# Shaping a nanobody against a bacterial endonuclease-family protein

A tryptophan sits on a strand of our target, among glutamates and a glutamine that offer a binder several ways to make contact. The target is a bacterial protein of the endonuclease/exonuclease/phosphatase family, and our binder is a nanobody. Every structure and outcome here is computed, with effects inferred by comparing predicted complexes rather than measured.

Here is the target: MVKLIAWNIARRAEAWRYLLDTDADVALLQEAAAPPADVARRLDIDPAPWQTAGAGVNRTWRAATVRLSSRVEVQWVESKPVADASPGELAVSRPGTLSAAIVTPPNGRPFVVASMYAPWERPHATTESR

And here is the starting nanobody: QVQLVESGGGSVQPGESLRLSCQASGRTFSSLTMAWYRQAPGKQRELVARISSDGRTDYGDSAWGRFTISRDNTRNTVYLQMTSLNVEDTAVYYCNGRHPVIPIKDFPYEYWGRGTQVTVSS

The predicted pose of the binder on its target:
Amino acid sequence: MVKLIAWNIARRAEAWRYLLDTDADVALLQEAAAPPADVARRLDIDPAPWQTAGAGVNRTWRAATVRLSSRVEVQWVESKPVADASPGELAVSRPGTLSAAIVTPPNGRPFVVASMYAPWERPHATTESR
Amino acid sequence: QVQLVESGGGSVQPGESLRLSCQASGRTFSSLTMAWYRQAPGKQRELVARISSDGRTDYGDSAWGRFTISRDNTRNTVYLQMTSLNVEDTAVYYCNGRHPVIPIKDFPYEYWGRGTQVTVSS
Repeated sequence: MVKLIAWNIARRAEAWRYLLDTDADVALLQEAAAPPADVARRLDIDPAPWQTAGAGVNRTWRAATVRLSSRVEVQWVESKPVADASPGELAVSRPGTLSAAIVTPPNGRPFVVASMYAPWERPHATTESR
Repeated sequence: QVQLVESGGGSVQPGESLRLSCQASGRTFSSLTMAWYRQAPGKQRELVARISSDGRTDYGDSAWGRFTISRDNTRNTVYLQMTSLNVEDTAVYYCNGRHPVIPIKDFPYEYWGRGTQVTVSS
């Protein structure tokens, strides 16, 4: 059985340290800022850049999937902005809002997991009227 | 497009050591996560050891403390050094390679060797 954690860590660095000691296999994180360097060396983390693209706003956090244990294999699925994606590629409207991976359990079939984040904000009349 | 060929298997006595090698063909070896799995008769295949492209290692429960995985990217080779072998280590050992990041479409996401037999008996 594969154990998953789904967690909006709100850019908190201490959440990463709790993940080092969990008994779960995969974490599906939202609002993840880059981990501390010592944590980054100990976990296998979606290698995409630590940013979320947005209209006129740069964010230094993203959705991220993380392998927490040696019991599973994890392979991250590349995604591209809709404007840049070819047929058959995973396309997203805003890079950083999706982290998808294929998880392979030790004696089971592979399956897909995804962490998605769609932050709700006060409406931006000029950017949202398009 | 990657072929994996294991070598170094054979028969040994309990307590002895053995070194397995896996030679990869193709130019993508340095980007792969490499692993050794084993399967004894009547048992499920299990992870023995894994090594990422940047050299980070993980070990399965049966190998912990006795086996060491390593890689040589200049020779496209991954190794498994096995020490303190016992009869329960008798199995076919398989080399495995996986791409850590994959495109969705029709991409082979892992490769397997044919296996090499290790037999531990007195």

Numbering runs sequentially along each chain, without an antibody scheme. That tryptophan is target W76. The nanobody's CDR3 makes backbone hydrogen bonds to its strand, while CDR2 faces target D44, R67 and E73. All mutations are in the nanobody, and we compare each design with the parent, the best so far.

## D58Y/P100K

In CDR2, D58 pairs with target R67 but lies near the like-charged D44. In CDR3, P100 bonds through its backbone to target W76. With D58Y/P100K, predicted association is favored over the start, and this becomes the parent.

Y58 packs on target S70, R71 and P106. K100 keeps the backbone bond, leans on W76 and forms a salt bridge with D44. Either added packing or better charge matching could explain the gain.

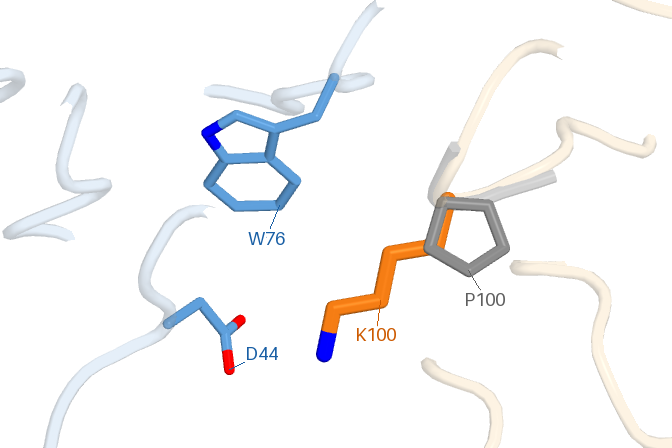
P100K beside target D44 and W76, with the old side chain gray, the new one orange and target residues blue. Only one of the repeated predictions is pictured each time, with dashes for its possible hydrogen bonds; the text goes by what most predictions agree on, which may be fewer bonds.

## R50S/R98Q/I104A

R50, in CDR2, forms a salt bridge with target E73. In CDR3, R98 rests on target Q75, and I104 on E78, S79, K80 and E89. In predicted binding, the advantage goes heavily to the parent.

No reliable pose emerges. Removing two positive charges and trimming a hydrophobic side chain may strip away too much.

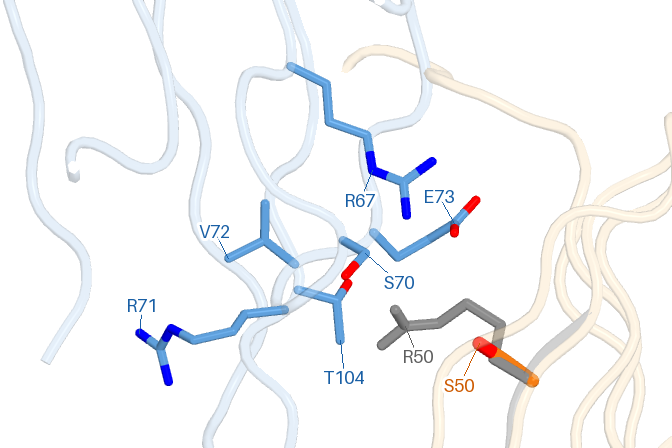
R50S overlaid on the parent's pose, near target R67, S70 and E73.

## Y58E/Y109E

Y58 lies against the target's S70 loop. Y109, in CDR3, touches target I102 and bonds through its backbone to Q75. Incorporating Y58E/Y109E is predicted to leave affinity about the same, so the parent stays.

E58 pairs with target R67, and E109 keeps the backbone bond. The salt bridge may offset the lost aromatic packing.

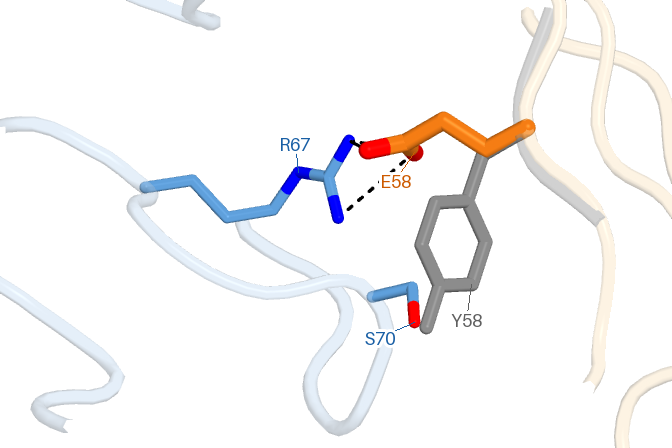
Y58E with target R67 and S70.

## R50H/K100Y/V101L

R50 and K100 pair with target E73 and D44, while CDR3's V101 packs on target P47 and E78. Modelled binding after these mutations is far worse than the parent's.

The complex has no dependable pose. Both salt bridges are presumably lost, and larger residues might crowd the strand.

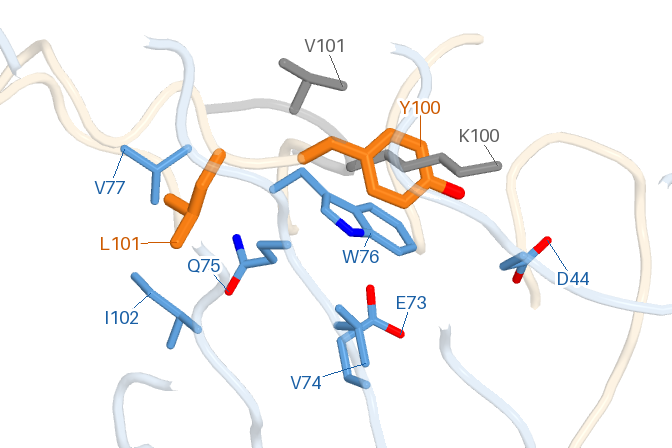
K100Y/V101L overlaid on the parent's pose, near target D44, Q75 and W76.

## R50G/Y58F/K100R

The same two basic residues change, along with Y58, the neighbor of target S70, R71 and P106. This variant shows sharply reduced predicted binding.

Its placement is uncertain. Y58F and K100R are conservative, making the loss of R50 the natural suspect, though nothing isolates it.

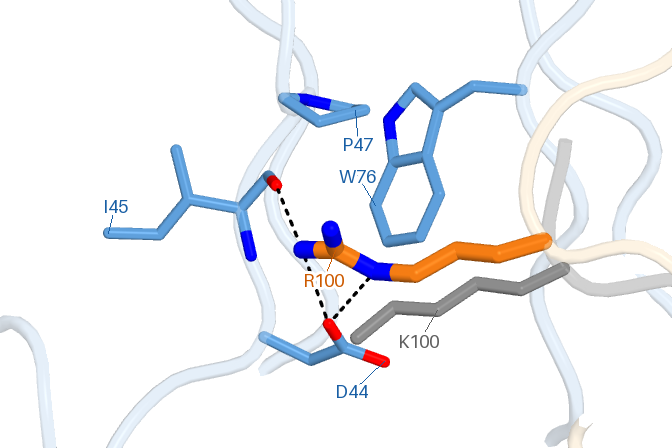
K100R with target D44, P47 and W76.

## T33I/R98G

T33, in CDR1, hydrogen-bonds to target E73, and R98 contacts target Q75. With T33I/R98G, computed affinity holds steady, and we keep the parent.

I33 still packs on E73, while G98 only grazes Q75. Neither the hydroxyl nor this arginine seems essential here.

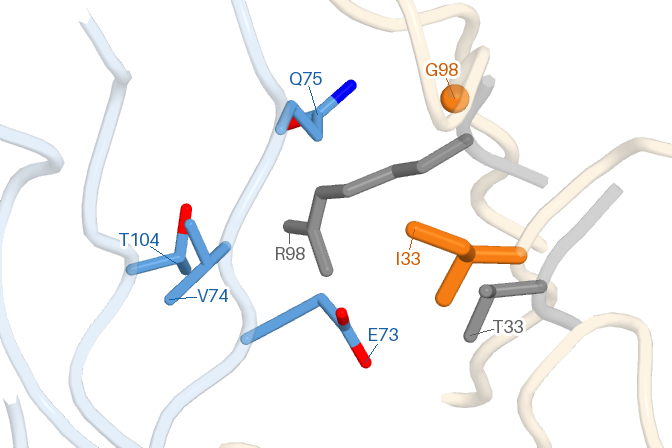
T33I/R98G near target E73 and Q75.

## Y58F/P103H/I104Y

Y58 packs by the target's S70 loop. In CDR3, P103 brushes target E78, and I104 nestles against E78 through K80 and E89. Predicted association is strongly disfavored relative to the parent.

We get no trustworthy pose. Two bulky rings may fit this stretch of CDR3 poorly, although Y58F could contribute.

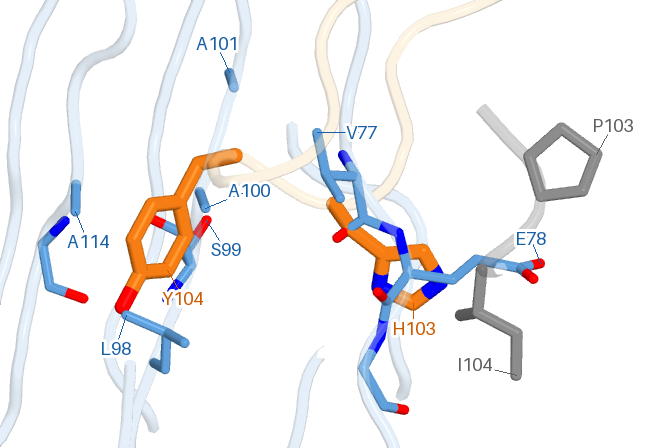
P103H/I104Y overlaid on the parent's pose, near target V77, E78 and S79.

## S52T/Y58E

S52, in CDR2, has no lasting target contact, and Y58 still rests on target S70, R71 and P106. The predicted advantage goes to the variant, our new parent.

E58 forms a salt bridge with target R67, and T52 just reaches D44. Binder K100 trades its D44 bridge for packing on P47, and framework Q44 and R45 engage target N107. Glutamate may suit R67, but Y58E only tied alongside Y109E, so its partner mutation appears to matter.

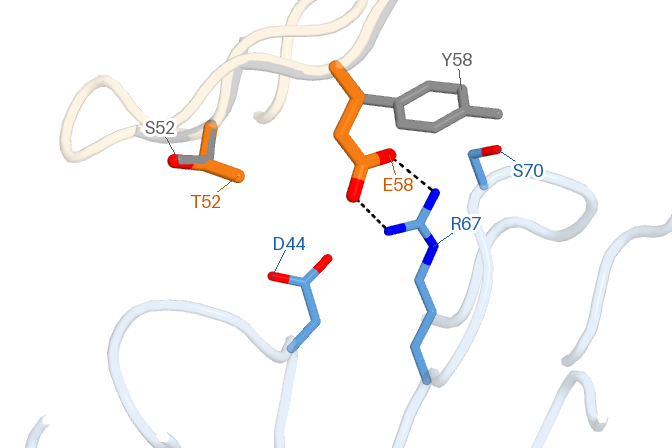
S52T/Y58E with target D44, R67 and S70.

## T52V/I102R/Y109Q

T52 skims target D44. Binder I102, in CDR3, packs on target Q75 and makes backbone bonds to W76 and E78, while Y109 covers target I102 and P110. Incorporating these mutations is expected to reduce affinity greatly.

No convincing pose remains. A long, charged arginine may disturb the strand pairing, though the other changes could share the blame.

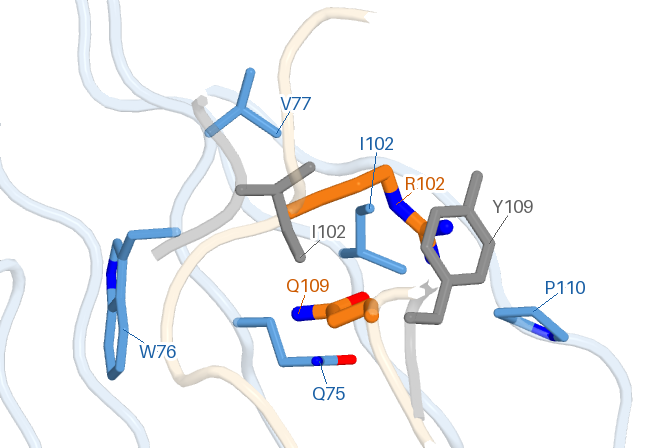
I102R/Y109Q overlaid on the parent's pose, near target Q75, W76 and I102.

## R98G/Y109E

R98 now packs on target E73 and Q75, and Y109 on target I102 and P110. Predicted binding is much worse than the parent's.

The pose shifts. G98 hardly reaches Q75, E109 retains only its backbone bond, and binder R50 stops packing on E73. Each mutation was tolerated in another setting, so their packing losses may add up in this one.

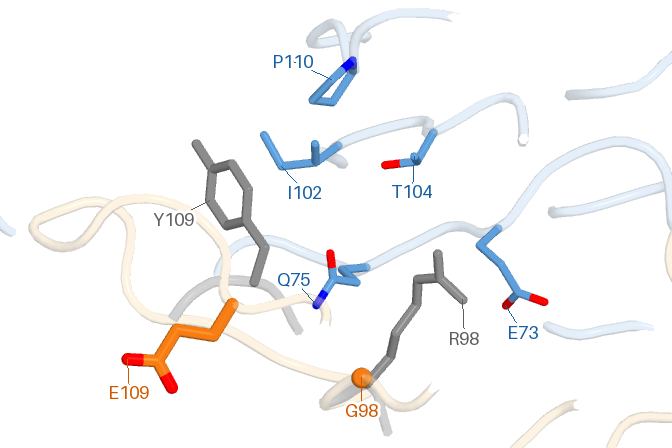
R98G/Y109E near target E73, Q75, I102 and P110.

## K100P/V101K/E110G

K100 packs on target P47 and W76, V101 on P47 and E78, and CDR3's E110 has no consistent partner. The variant shows greatly reduced binding in the prediction.

Its pose is unresolved. The starting nanobody docked with P100, so suspicion falls more on lysine replacing the compact V101, or on glycine loosening the loop.

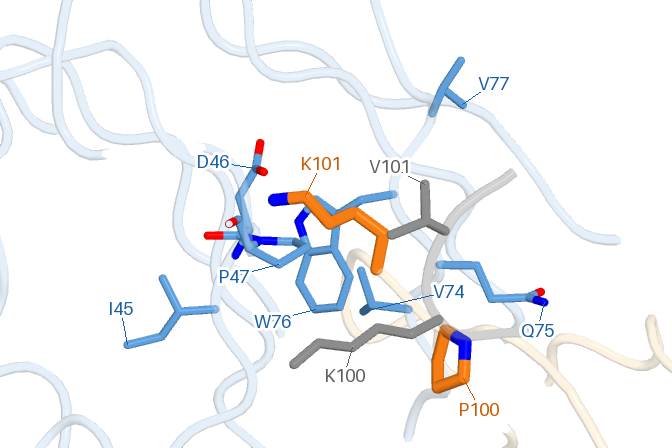
K100P/V101K overlaid on the parent's pose, near target P47 and W76.

## R50N/H99N/K100V

R50 now bridges target D44 and E73. In CDR3, H99 bonds through its backbone to target Q75, and K100 lies on P47 and W76. With these mutations, computed affinity falls steeply.

No pose is credible. As with every R50 replacement so far, losing a positive charge between acidic partners is a plausible cause.

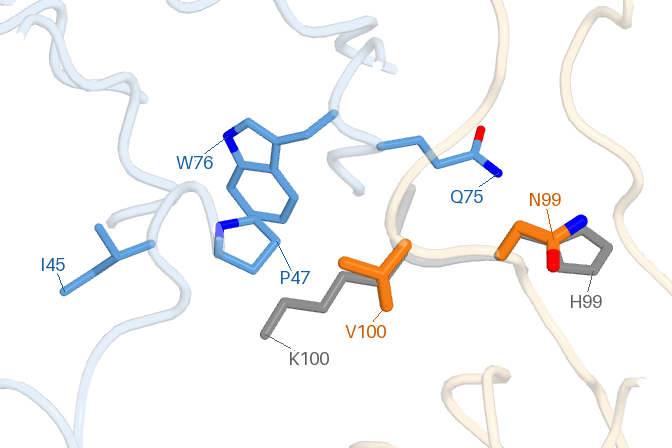
H99N/K100V with target P47, Q75 and W76.

## K100N/P103Y

K100 leans on target P47 and W76, while P103 lightly touches target E78 and E89. Predicted association is heavily disfavored against the parent.

Docking is uncertain even with R50 intact. Asparagine lacks lysine's reach, and losing proline may alter the loop's shape.

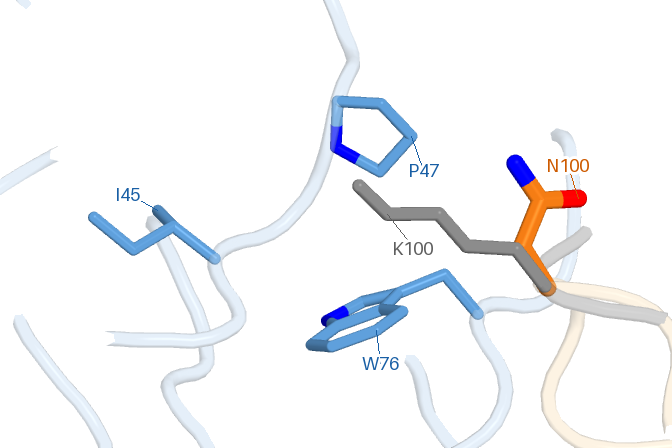
K100N overlaid on the parent's pose, near target I45, P47 and W76.

## S31D/P108G/Y109E

S31 in CDR1 and P108 in CDR3 make no steady contacts, while Y109 packs on target I102 and P110. The predicted advantage lies with the variant, which becomes the parent.

D31 stays clear of the target, G108 grazes it, and E109 keeps the backbone bond to Q75. Binder F107 now covers target I102 and P110. Glycine's flexibility may let that ring take over from tyrosine.

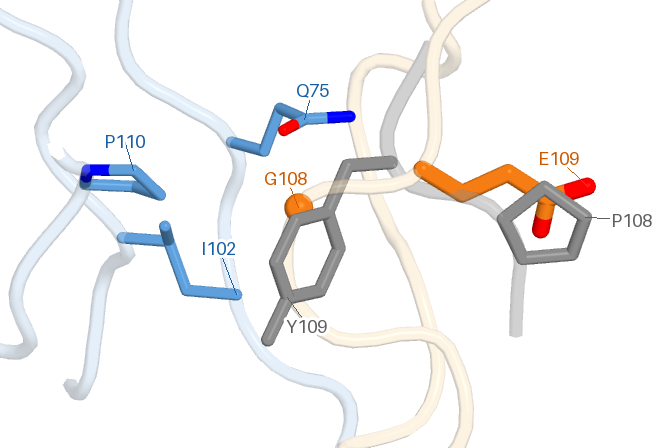
P108G/Y109E with target Q75, I102 and P110.

## R98G/K105S

R98 packs on target E73 and Q75, and CDR3's K105 barely meets target G88. Incorporating R98G/K105S is predicted to leave affinity essentially unchanged, so the parent stands.

G98 and S105 make only glancing contacts. G98 and E109 now coexist without penalty, perhaps because F107 supplies the missing packing.

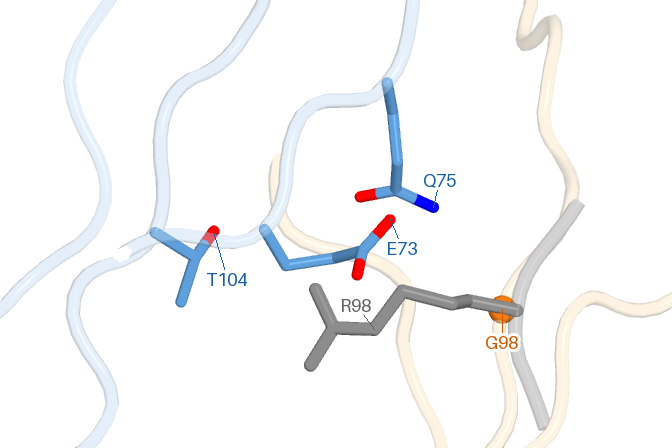
R98G near target E73, Q75 and T104.

## What this target wants

The best design carries S31D/S52T/D58E/P100K/P108G/Y109E. Its modelled interface is confident, and it is predicted to bind far better than the start.

Here is its sequence: QVQLVESGGGSVQPGESLRLSCQASGRTFSDLTMAWYRQAPGKQRELVARITSDGRTEYGDSAWGRFTISRDNTRNTVYLQMTSLNVEDTAVYYCNGRHKVIPIKDFGEEYWGRGTQVTVSS

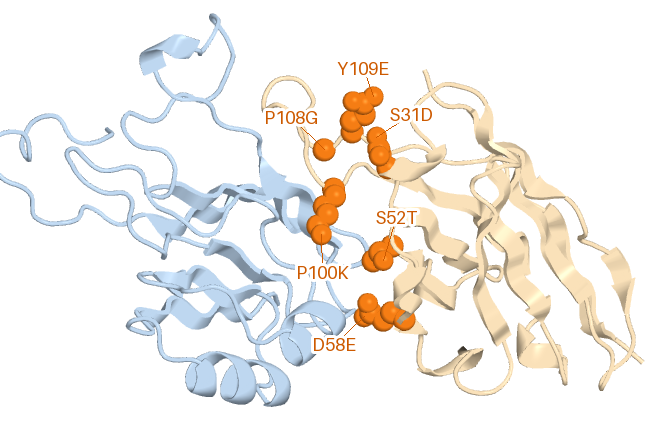
The final complex, with the target pale blue, the nanobody pale orange and changed side chains as orange spheres.

The predictions favor a CDR3 whose backbone pairs with target Q75, W76 and E78. Along it, they favor lysine at binder position 100 against P47 and W76, modest hydrophobic side chains at 101, 102 and 104, and proline at 103. An aromatic ring, from binder 107 or 109, suits target I102 and P110.

In CDR2, they favor matched charges: R50 facing target D44 and E73, R56 facing D44, and E58 facing R67. Binder R98 is negotiable, depending on its surroundings.

They argue against replacing R50, swapping out K100, or adding bulk or charge across binder 101 to 104. Because mutations always came in groups, these warnings remain inferences about individual positions.